Student: How does an antibody grip a site where a loop tryptophan sits beside a lysine, close to tyrosines and oily side chains? It has to cover nonpolar surface while accommodating polar groups. The target is a YdhG-like domain-containing protein from Flavobacteriaceae, and the binder is an Fv.

Target: MNNTDAFFEKQEEPNKSVFLFLKNFIHQYHSEITLHLKWGLPYFYFKGKPLCYLWKEKKTNEPYLSFAKGPYLHHPALIQGDRKIFKILPINPNQDINLKLIEEILDEAIKLY

Starting Fv: VH: QVQLQESGPGLVKPSETLSLTCTVSGFDDEDHFWHWVRQAPGKGLEWLGVIQDDGVTNYNTPFTSRLTISVDTSKNQFSLKLSSVTAADTAVYYCARDSDTALAHWGQGTLVTVSS VL: EIVLTQSPDFQSVTPKEKVTITCRASQSVGNYLHWYQQKPDQSPKLLIKHATTLVSGIPSRFSGSGSGTDFTLTINSLEAEDAATYYCQQTNGSHATFGQGTKLEIK

Predicted complex (target, then binder):
């Protein structure tokens, strides 16, 4: 089992199912998207540059997608907070994943590359 | 170009907390992972941990109970706190930035001596 | 923990000769293996990233090879300025480790 697979297998429910689904969904969204484990984080790259990474909030343990070109992404579902570079999309692990929303953001993001 | 500069007290007493700041200037569009590495006198390099701009951290296993790395993006700074220090923590401390995991940019280093 | 073992610990070398330094990992690190040069009282300097990629600005006499567990740094025609300590570093996963270092001195 490689380090990336081990990361996803170690996750606890309900986050594990969300992480596994998003891993496959984002990786298959575009043929040029690659997945790398960077410092314990699953990073998705597009054309050799960071696209987004998948993680969870420390306090709430809720999953989120963090997009690398935040200043150029204007989708209203994205949250900047105190971040300079990243904007996040929170994912509720106890609800169906809003795939159309994620696709809208991915469509906007890949056009920046 | 990215530049890093360590700052903080050069002398710390045993059992106290070692505290350092790294000030970052310059910009590129690479991954933003920030590292602390140390080197005891006459010894090799020892990786301490890493932080991303949004506060996500990973610490080397021996340091998980004593080490805190934090970032203040408004000041372009990240910091190190190492609690309960002993003489074994005497070292030159480097801050660094990686490019696809390789540490491409290093500060000049600052010596911290732990002595009563 | 992934342990990196360098060989040799120390080598005294003549200018213009070929120098080979090895780094062995206790488990596979893929190509996430980097090489650094450190001169006395200086910060480390990245030479080779991802096992084989020469960093911009580094002289072409430096090269890296290997993958998985066995890696080599080569200096094809040693110059006096290459006297330094050399470290390998693995970055495969969530933690990094450094090798113990190889010190090169000029005869």
């Amino acid at each position: 089992m490689n380090n990336t697979d081990a990361f996803f297998e170690k996750q606890e429910e309900p986050n594990k199912s969300v992480f596994l689904f998003l891993k496959n969904f984002i990786h298959q969204y575009h043929s040029e998207i690659t997945l790398h484990l960077k410092w314990g984080l699953p990073y998705f790259y597009f054309k050799g540059k960071p696209l987004c990474y998948l993680w969870k909030e420390k306090k709430t343990n809720e999953p989120y997608l963090s997009f690398a070109k935040g200043p150029y992404l204007h989708h209203p579902a994205l949250i900047q907070g105190d971040r300079k570079i990243f904007k996040i999309l929170p994912i509720n692990p106890n609800q169906d994943i809003n795939l159309k929303l994620i696709e809208e953001i991915l469509d906007e993001a890949i056009k920046l590359y | 170009q990215v530049q890093l500069q360590e700052s903080g007290p050069g002398l710390v007493k045993p059992s106290e907390t070692l505290s350092l700041t790294c000030t970052v200037s310059g910009f590129d569009d690479e991954d933003h992972f920030w590292h602390w590495v140390r080197q005891a006198p006459g010894k090799g390099l020892e990786w301490l941990g890493v932080i991303q701009d949004d506060g996500v951290t990973n610490y080397n296993t021996p340091f998980t109970s004593r080490l805190t790395i934090s970032v203040d993006t408004s000041k372009n700074q990240f910091s190190l706190k190492l609690s309960s220090v002993t003489a074994a923590d005497t070292a030159v401390y480097y801050c660094a930035r990686d490019s696809d995991t390789a540490l491409a940019h290093w500060g000049q280093g600052t010596l911290v001596t732990v002595s009563s | 923990e992934i342990v990196l073992t360098q060989s040799p610990d120390f080598q005294s070398v003549t200018p213009k000769e070929k120098v080979t330094i090895t780094c062995r990992a206790s488990q596979s690190v893929g190509n996430y293996l980097h090489w650094y040069q450190q001169k006395p009282d200086q910060s480390p300097k990245l030479l080779i990233k991802h096992a084989t990629t020469l960093v911009s600005g580094i002289p072409s006499r430096f090269s890296g090879s290997g993958s998985g567990t066995d890696f080599t740094l080569t200096i094809n025609s040693l110059e006096a300025e290459d006297a330094a300590t050399y470290y390998c570093q693995q970055t495969n996963g969530s933690h990094a480790t450094f090798g113990q270092g190889t010190k090169l001195e000029i005869k």

Tutor: All structures and binding outcomes here are computed, and none is measured. Numbering is sequential along each chain. Binder residues carry VH or VL, and other numbered residues are the target's.

Student: Do VH p.Phe33Ser and VH p.Val50Trp together make this a better binder?

Tutor: No, a worse one, by prediction. In CDR-H1, VH Phe33 lies against target Lys38, Trp39, Leu41 and Tyr43, whereas serine only grazes Trp39. In CDR-H2, tryptophan touches Trp39 as valine does, but framework VH Trp47 loses that contact. Lost aromatic surface, crowding or both could be responsible.

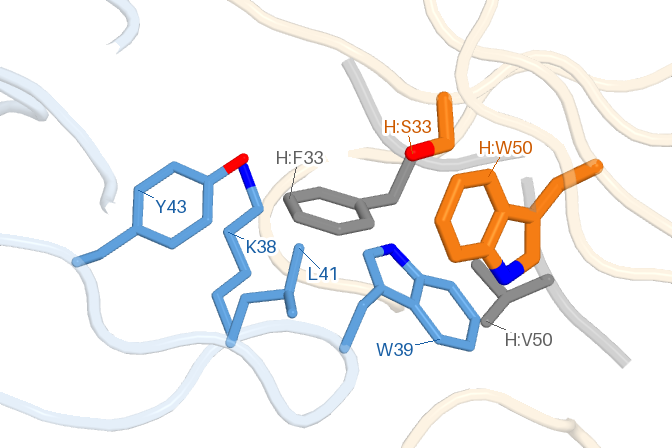
VH p.Phe33Ser and VH p.Val50Trp, old side chains gray and new ones orange, with target Lys38, Trp39, Leu41 and Tyr43 in blue. The close-ups each come from a single predicted structure, whose polar contacts are dashed; only those that persist from model to model count as bonds in the text.

Student: If VH p.Thr101Asp were the only difference from the running best, would binding remain the same?

Tutor: Yes, it is predicted to stay about the same. This CDR-H3 position trades packing against Trp39 for a salt bridge to Lys38, and the two may cancel. The start remains the running best.

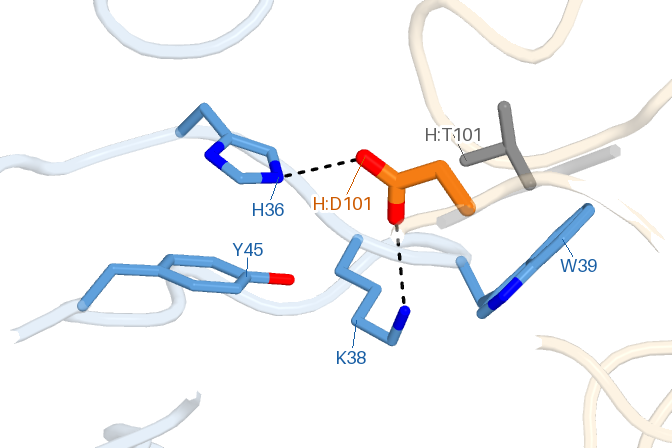
VH p.Thr101Asp with target His36, Lys38, Trp39 and Tyr45.

Student: Do VH p.Asn58Tyr and VL p.Ala96Arg compromise binding?

Tutor: Yes, severely, in the prediction. VH Asn58 in CDR-H2 hydrogen-bonds to the Trp39 backbone, and VL Ala96 in CDR-L3 rests against that residue. Larger side chains may not fit, but this mutant cannot be placed reliably on the target, and neither swap can be blamed alone.

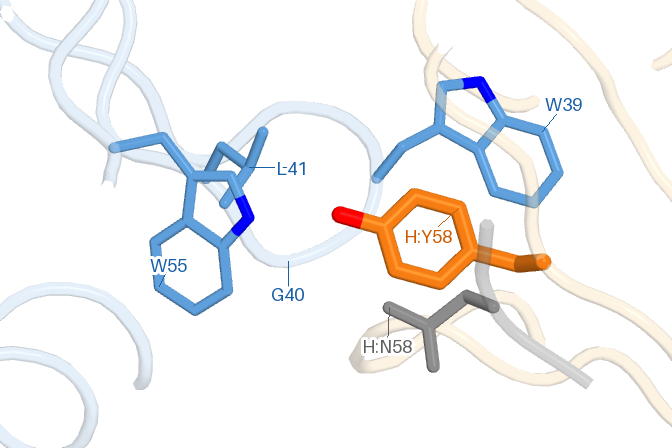
VH p.Asn58Tyr with target Trp39, Gly40, Leu41 and Trp55.

Student: Would VH p.Leu103Phe tighten or loosen the grip?

Tutor: Tighten it, as modelled. The CDR-H3 leucine makes no consistent target contact, while phenylalanine reaches Trp39. Its ring probably completes the pocket around the tryptophan, outweighing a lost contact between VH His32 and Ile85. This mutant becomes the running best.

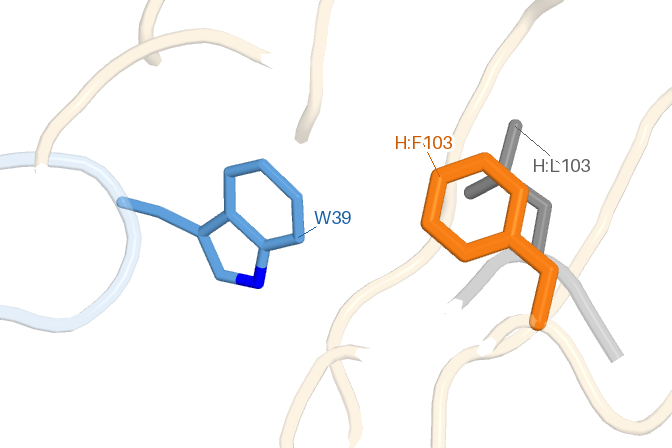
VH p.Leu103Phe with target Trp39.

Student: Does VH p.Val50Met make it a weaker binder?

Tutor: Yes, it is predicted to be weaker. Both side chains touch Trp39, but VH Val56 loses its contact with Leu41. Compact valine may fit this pocket wall better than something larger, which would also agree with the tryptophan mutant.

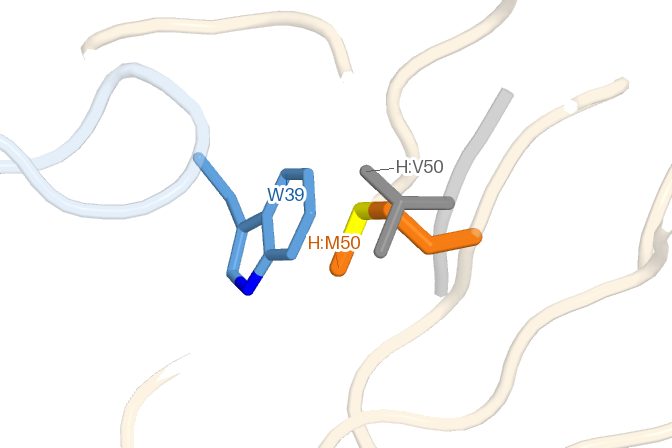
VH p.Val50Met with target Trp39.

Student: Does VH p.Asp29Glu make it a better binder?

Tutor: No, computed binding is much the same. Either acid in CDR-H1 hydrogen-bonds to Tyr72 on a target helix. The longer glutamate also leans against it, without evident benefit, so aspartate stays.

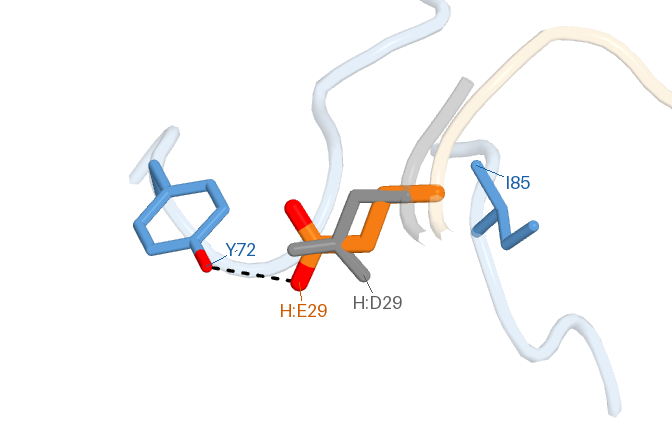
VH p.Asp29Glu with target Tyr72 and Ile85.

Student: With VH p.Asp98Lys as the only difference, would binding remain the same?

Tutor: No, it is expected to decrease sharply. VH Asp98 in CDR-H3 both touches Trp39 and hydrogen-bonds to it. Lysine keeps the packing, loses the bond and brings a positive charge near Lys38. Repulsion and the missing bond probably both hurt.

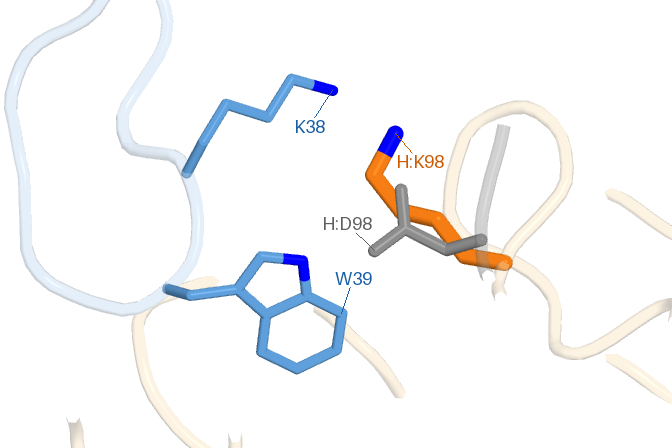
VH p.Asp98Lys with target Lys38 and Trp39.

Student: Does VH p.Phe33Val compromise binding relative to the running best?

Tutor: No, it roughly matches it in the prediction. The ring's contacts with Lys38, Trp39 and Tyr43 dwindle to light touches on the latter two. Gains elsewhere, including a hydrogen bond from VH Asp100 to Tyr45, may compensate. Phenylalanine stays, though it seems dispensable.

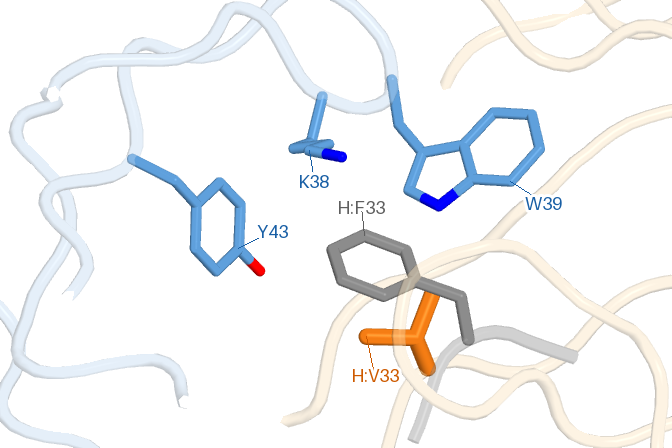
VH p.Phe33Val with target Lys38, Trp39 and Tyr43.

Student: Would VH p.Val56Lys tighten or loosen the grip?

Tutor: Loosen it, by prediction. Both residues at this CDR-H2 position lie against Leu41 and Trp55 on the target's strands, so the contacts alone don't explain it. Placing a charge on that nonpolar patch may be costly.

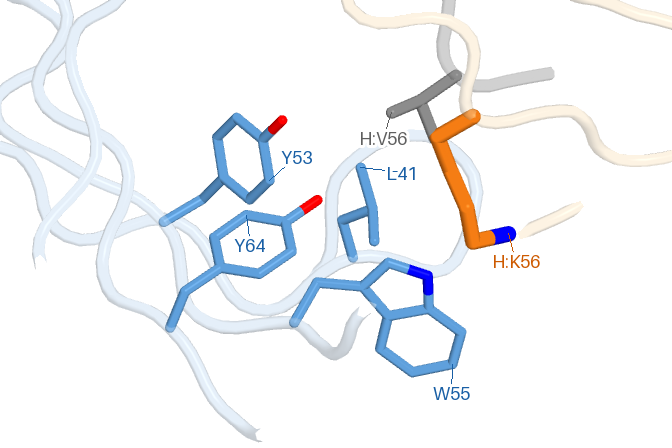
VH p.Val56Lys with target Leu41, Tyr53, Trp55 and Tyr64.

Student: Does VL p.Asn92Ser make it a weaker binder?

Tutor: Yes, weaker, as modelled. The CDR-L3 asparagine only brushes Asn3, and serine only brushes Leu37. However, neighbouring VL Gly93 loses its backbone hydrogen bond to Gly40, so a shift in the loop may be involved.

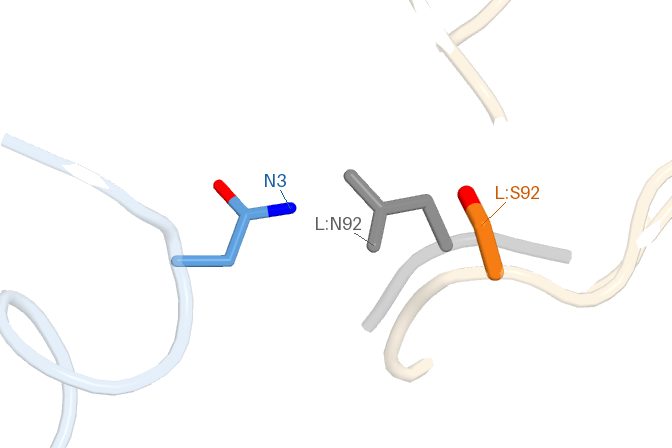
VL p.Asn92Ser with target Asn3.

Student: Do VH p.Ser99Asp and VH p.Thr101Asp together make it a better binder?

Tutor: Yes, they are predicted to. In CDR-H3, VH position 99 has no lasting target contact either way, and VH position 101 eases away from Lys38 and Trp39. Elsewhere, VH Asp31 gains a hydrogen bond to Tyr43, and VH Phe33 reaches Leu41. Extra negative charge near Lys38 may help, but neither swap can take sole credit. Both join the running best.

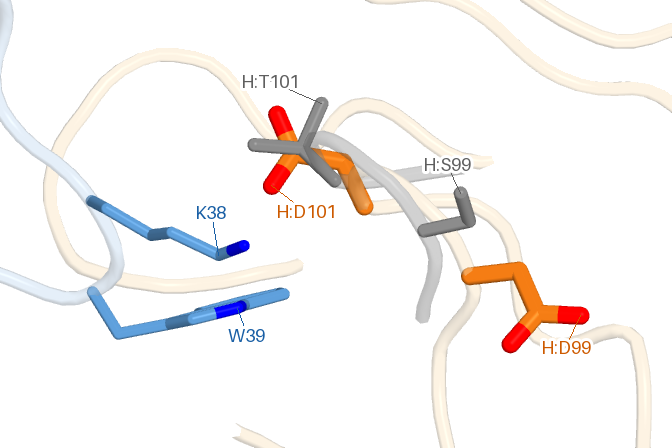
VH p.Ser99Asp and VH p.Thr101Asp with target Lys38 and Trp39.

Student: If VH p.Gln52Asn were the only difference, would binding remain the same?

Tutor: Yes, approximately, by prediction. The CDR-H2 glutamine hydrogen-bonds to Tyr43 and Tyr53 and rests against Tyr53 and Phe86. The shorter amide keeps only the Tyr53 bond, but new salt bridges, VH Asp54 to Arg83 and VH Asp100 to Lys38, may make up the difference. Glutamine stays.

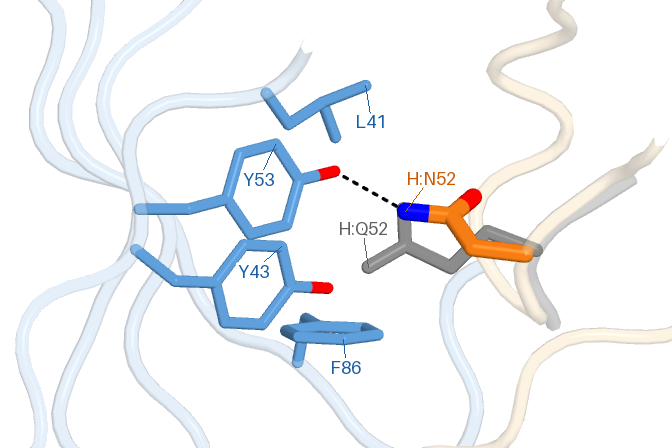
VH p.Gln52Asn with target Leu41, Tyr43, Tyr53 and Phe86.

Student: Does VL p.Gly93Ala compromise binding?

Tutor: No, computed binding is about level. Glycine's backbone hydrogen bonds to Trp39 and Gly40 give way to a glancing contact with Asn3. VH Asp100 gains a salt bridge to Lys38, perhaps offsetting the loss. The swap is not kept.

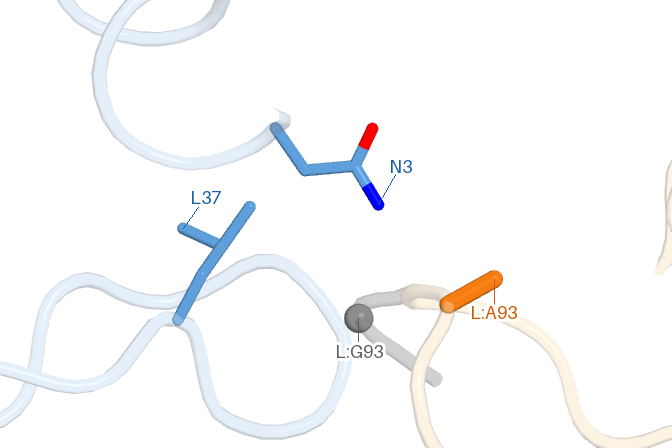
VL p.Gly93Ala with target Asn3 and Leu37.

Student: Would VH p.Gln52Gly tighten or loosen the grip?

Tutor: Loosen it greatly, in the prediction. Without a side chain, the position lets go of Tyr43, Tyr53 and Phe86, and nothing new compensates. Since asparagine is tolerated, an amide that reaches at least one tyrosine seems to matter.

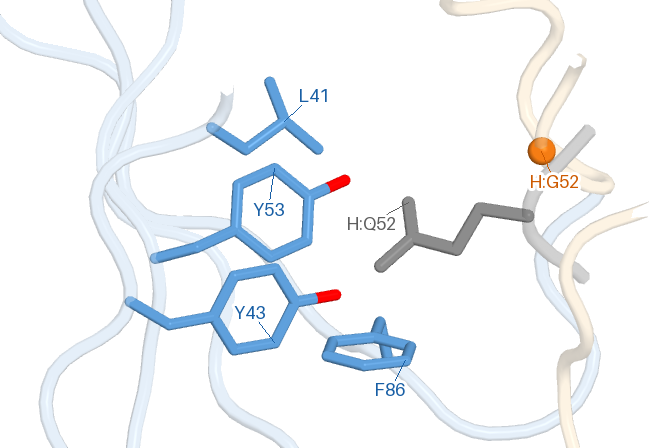
VH p.Gln52Gly with target Leu41, Tyr43, Tyr53 and Phe86.

Student: Does VL p.Gly93Asp make it a weaker binder?

Tutor: No, predicted binding is essentially unchanged. Like alanine, aspartate gives up both backbone bonds and skims Asn3. Salt bridges from VH Asp54 to Arg83 and VH Asp100 to Lys38 may balance that. Glycine stays.

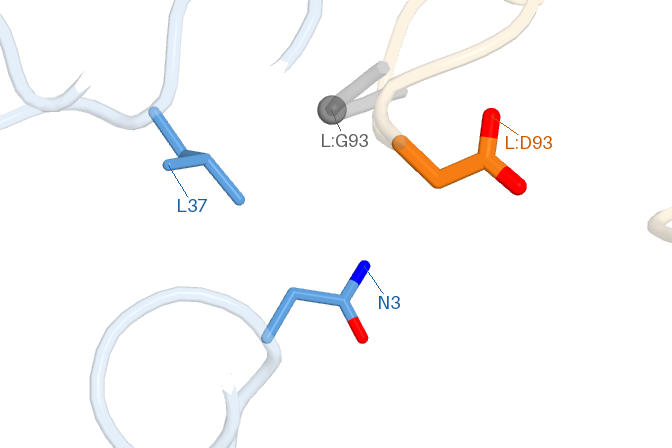
VL p.Gly93Asp with target Asn3 and Leu37.

Student: Does VH p.Asp31Pro make it a better binder?

Tutor: Yes, a far better one, as modelled. The CDR-H1 aspartate hydrogen-bonds to Tyr43 and touches it and Phe86. Proline instead nestles among Pro50, Ala68, Ile85 and Phe86, while VH Asp100 gains a salt bridge to Lys38. A nonpolar ring probably suits this oily patch better than a carboxylate, and may also steady the loop. This mutant becomes the running best.

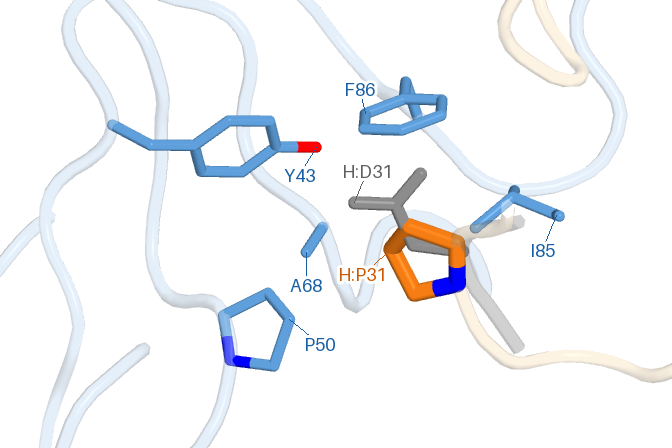
VH p.Asp31Pro with target Tyr43, Pro50, Ala68, Ile85 and Phe86.

Student: With VL p.Asn92Tyr as the only difference, would binding remain the same?

Tutor: Yes, little change is expected. Tyrosine keeps the backbone hydrogen bond that this position now makes to Asn3, adding another bond and packing there. Meanwhile, VL Gly93 loses its bonds to Trp39 and Gly40. The trade looks even, and asparagine stays.

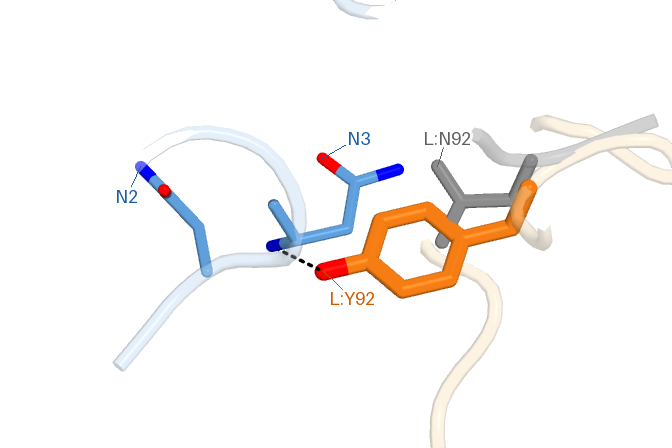
VL p.Asn92Tyr with target Asn2 and Asn3.

Student: Does VH p.Asp101Gly compromise binding relative to the running best?

Tutor: No, it about matches it, by prediction. The aspartate now forms a salt bridge with Lys38, whereas glycine merely grazes Trp39. That bridge may be redundant because VH Asp100 also pairs with Lys38. The swap is not kept.

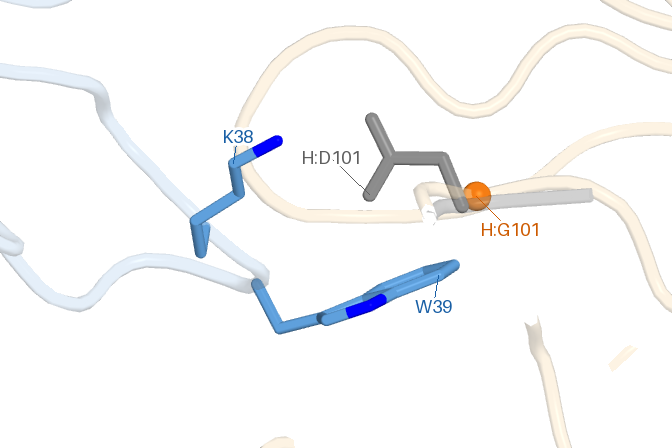
VH p.Asp101Gly with target Lys38 and Trp39.

Student: Which design is best overall?

Tutor: The one carrying VH p.Asp31Pro, VH p.Ser99Asp, VH p.Thr101Asp and VH p.Leu103Phe, which is predicted to bind far better than the start, with a confidently modelled interface.

Its sequence: VH: QVQLQESGPGLVKPSETLSLTCTVSGFDDEPHFWHWVRQAPGKGLEWLGVIQDDGVTNYNTPFTSRLTISVDTSKNQFSLKLSSVTAADTAVYYCARDDDDAFAHWGQGTLVTVSS VL: EIVLTQSPDFQSVTPKEKVTITCRASQSVGNYLHWYQQKPDQSPKLLIKHATTLVSGIPSRFSGSGSGTDFTLTINSLEAEDAATYYCQQTNGSHATFGQGTKLEIK

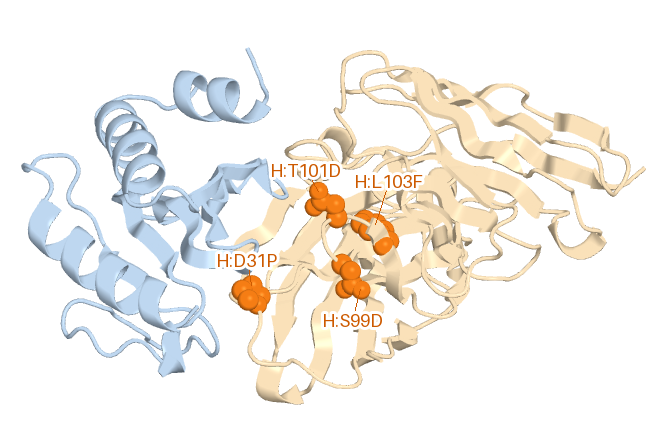
The whole final complex, target pale blue and binder pale orange, with side chains that differ from the start as orange spheres.

Student: So what does this target want from a binder?

Tutor: The predictions favor a snug pocket around target Trp39. Its walls include aromatic VH Phe33, VH His35, VH Trp47 and VH Phe103, plus compact VH Val50, VL Thr91 and VL Ala96, with hydrogen bonds from VH Asp98 and VH Asn58. They also favor nonpolar residues on nonpolar patches, with VH Pro31 against Ile85 and Phe86, and VH Val56 against Leu41 and Trp55. An amide at VH position 52 suits the target's tyrosines, and an acidic CDR-H3 appears to suit Lys38.

VH positions 29 and 101 and VL position 93 tolerate the alternatives tried, and VH position 33 accepts valine. The predictions argue against lysine at VH position 56 or 98, extra bulk at VH position 50, glycine at VH position 52, serine at VL position 92, and pairing VH Tyr58 with VL Arg96.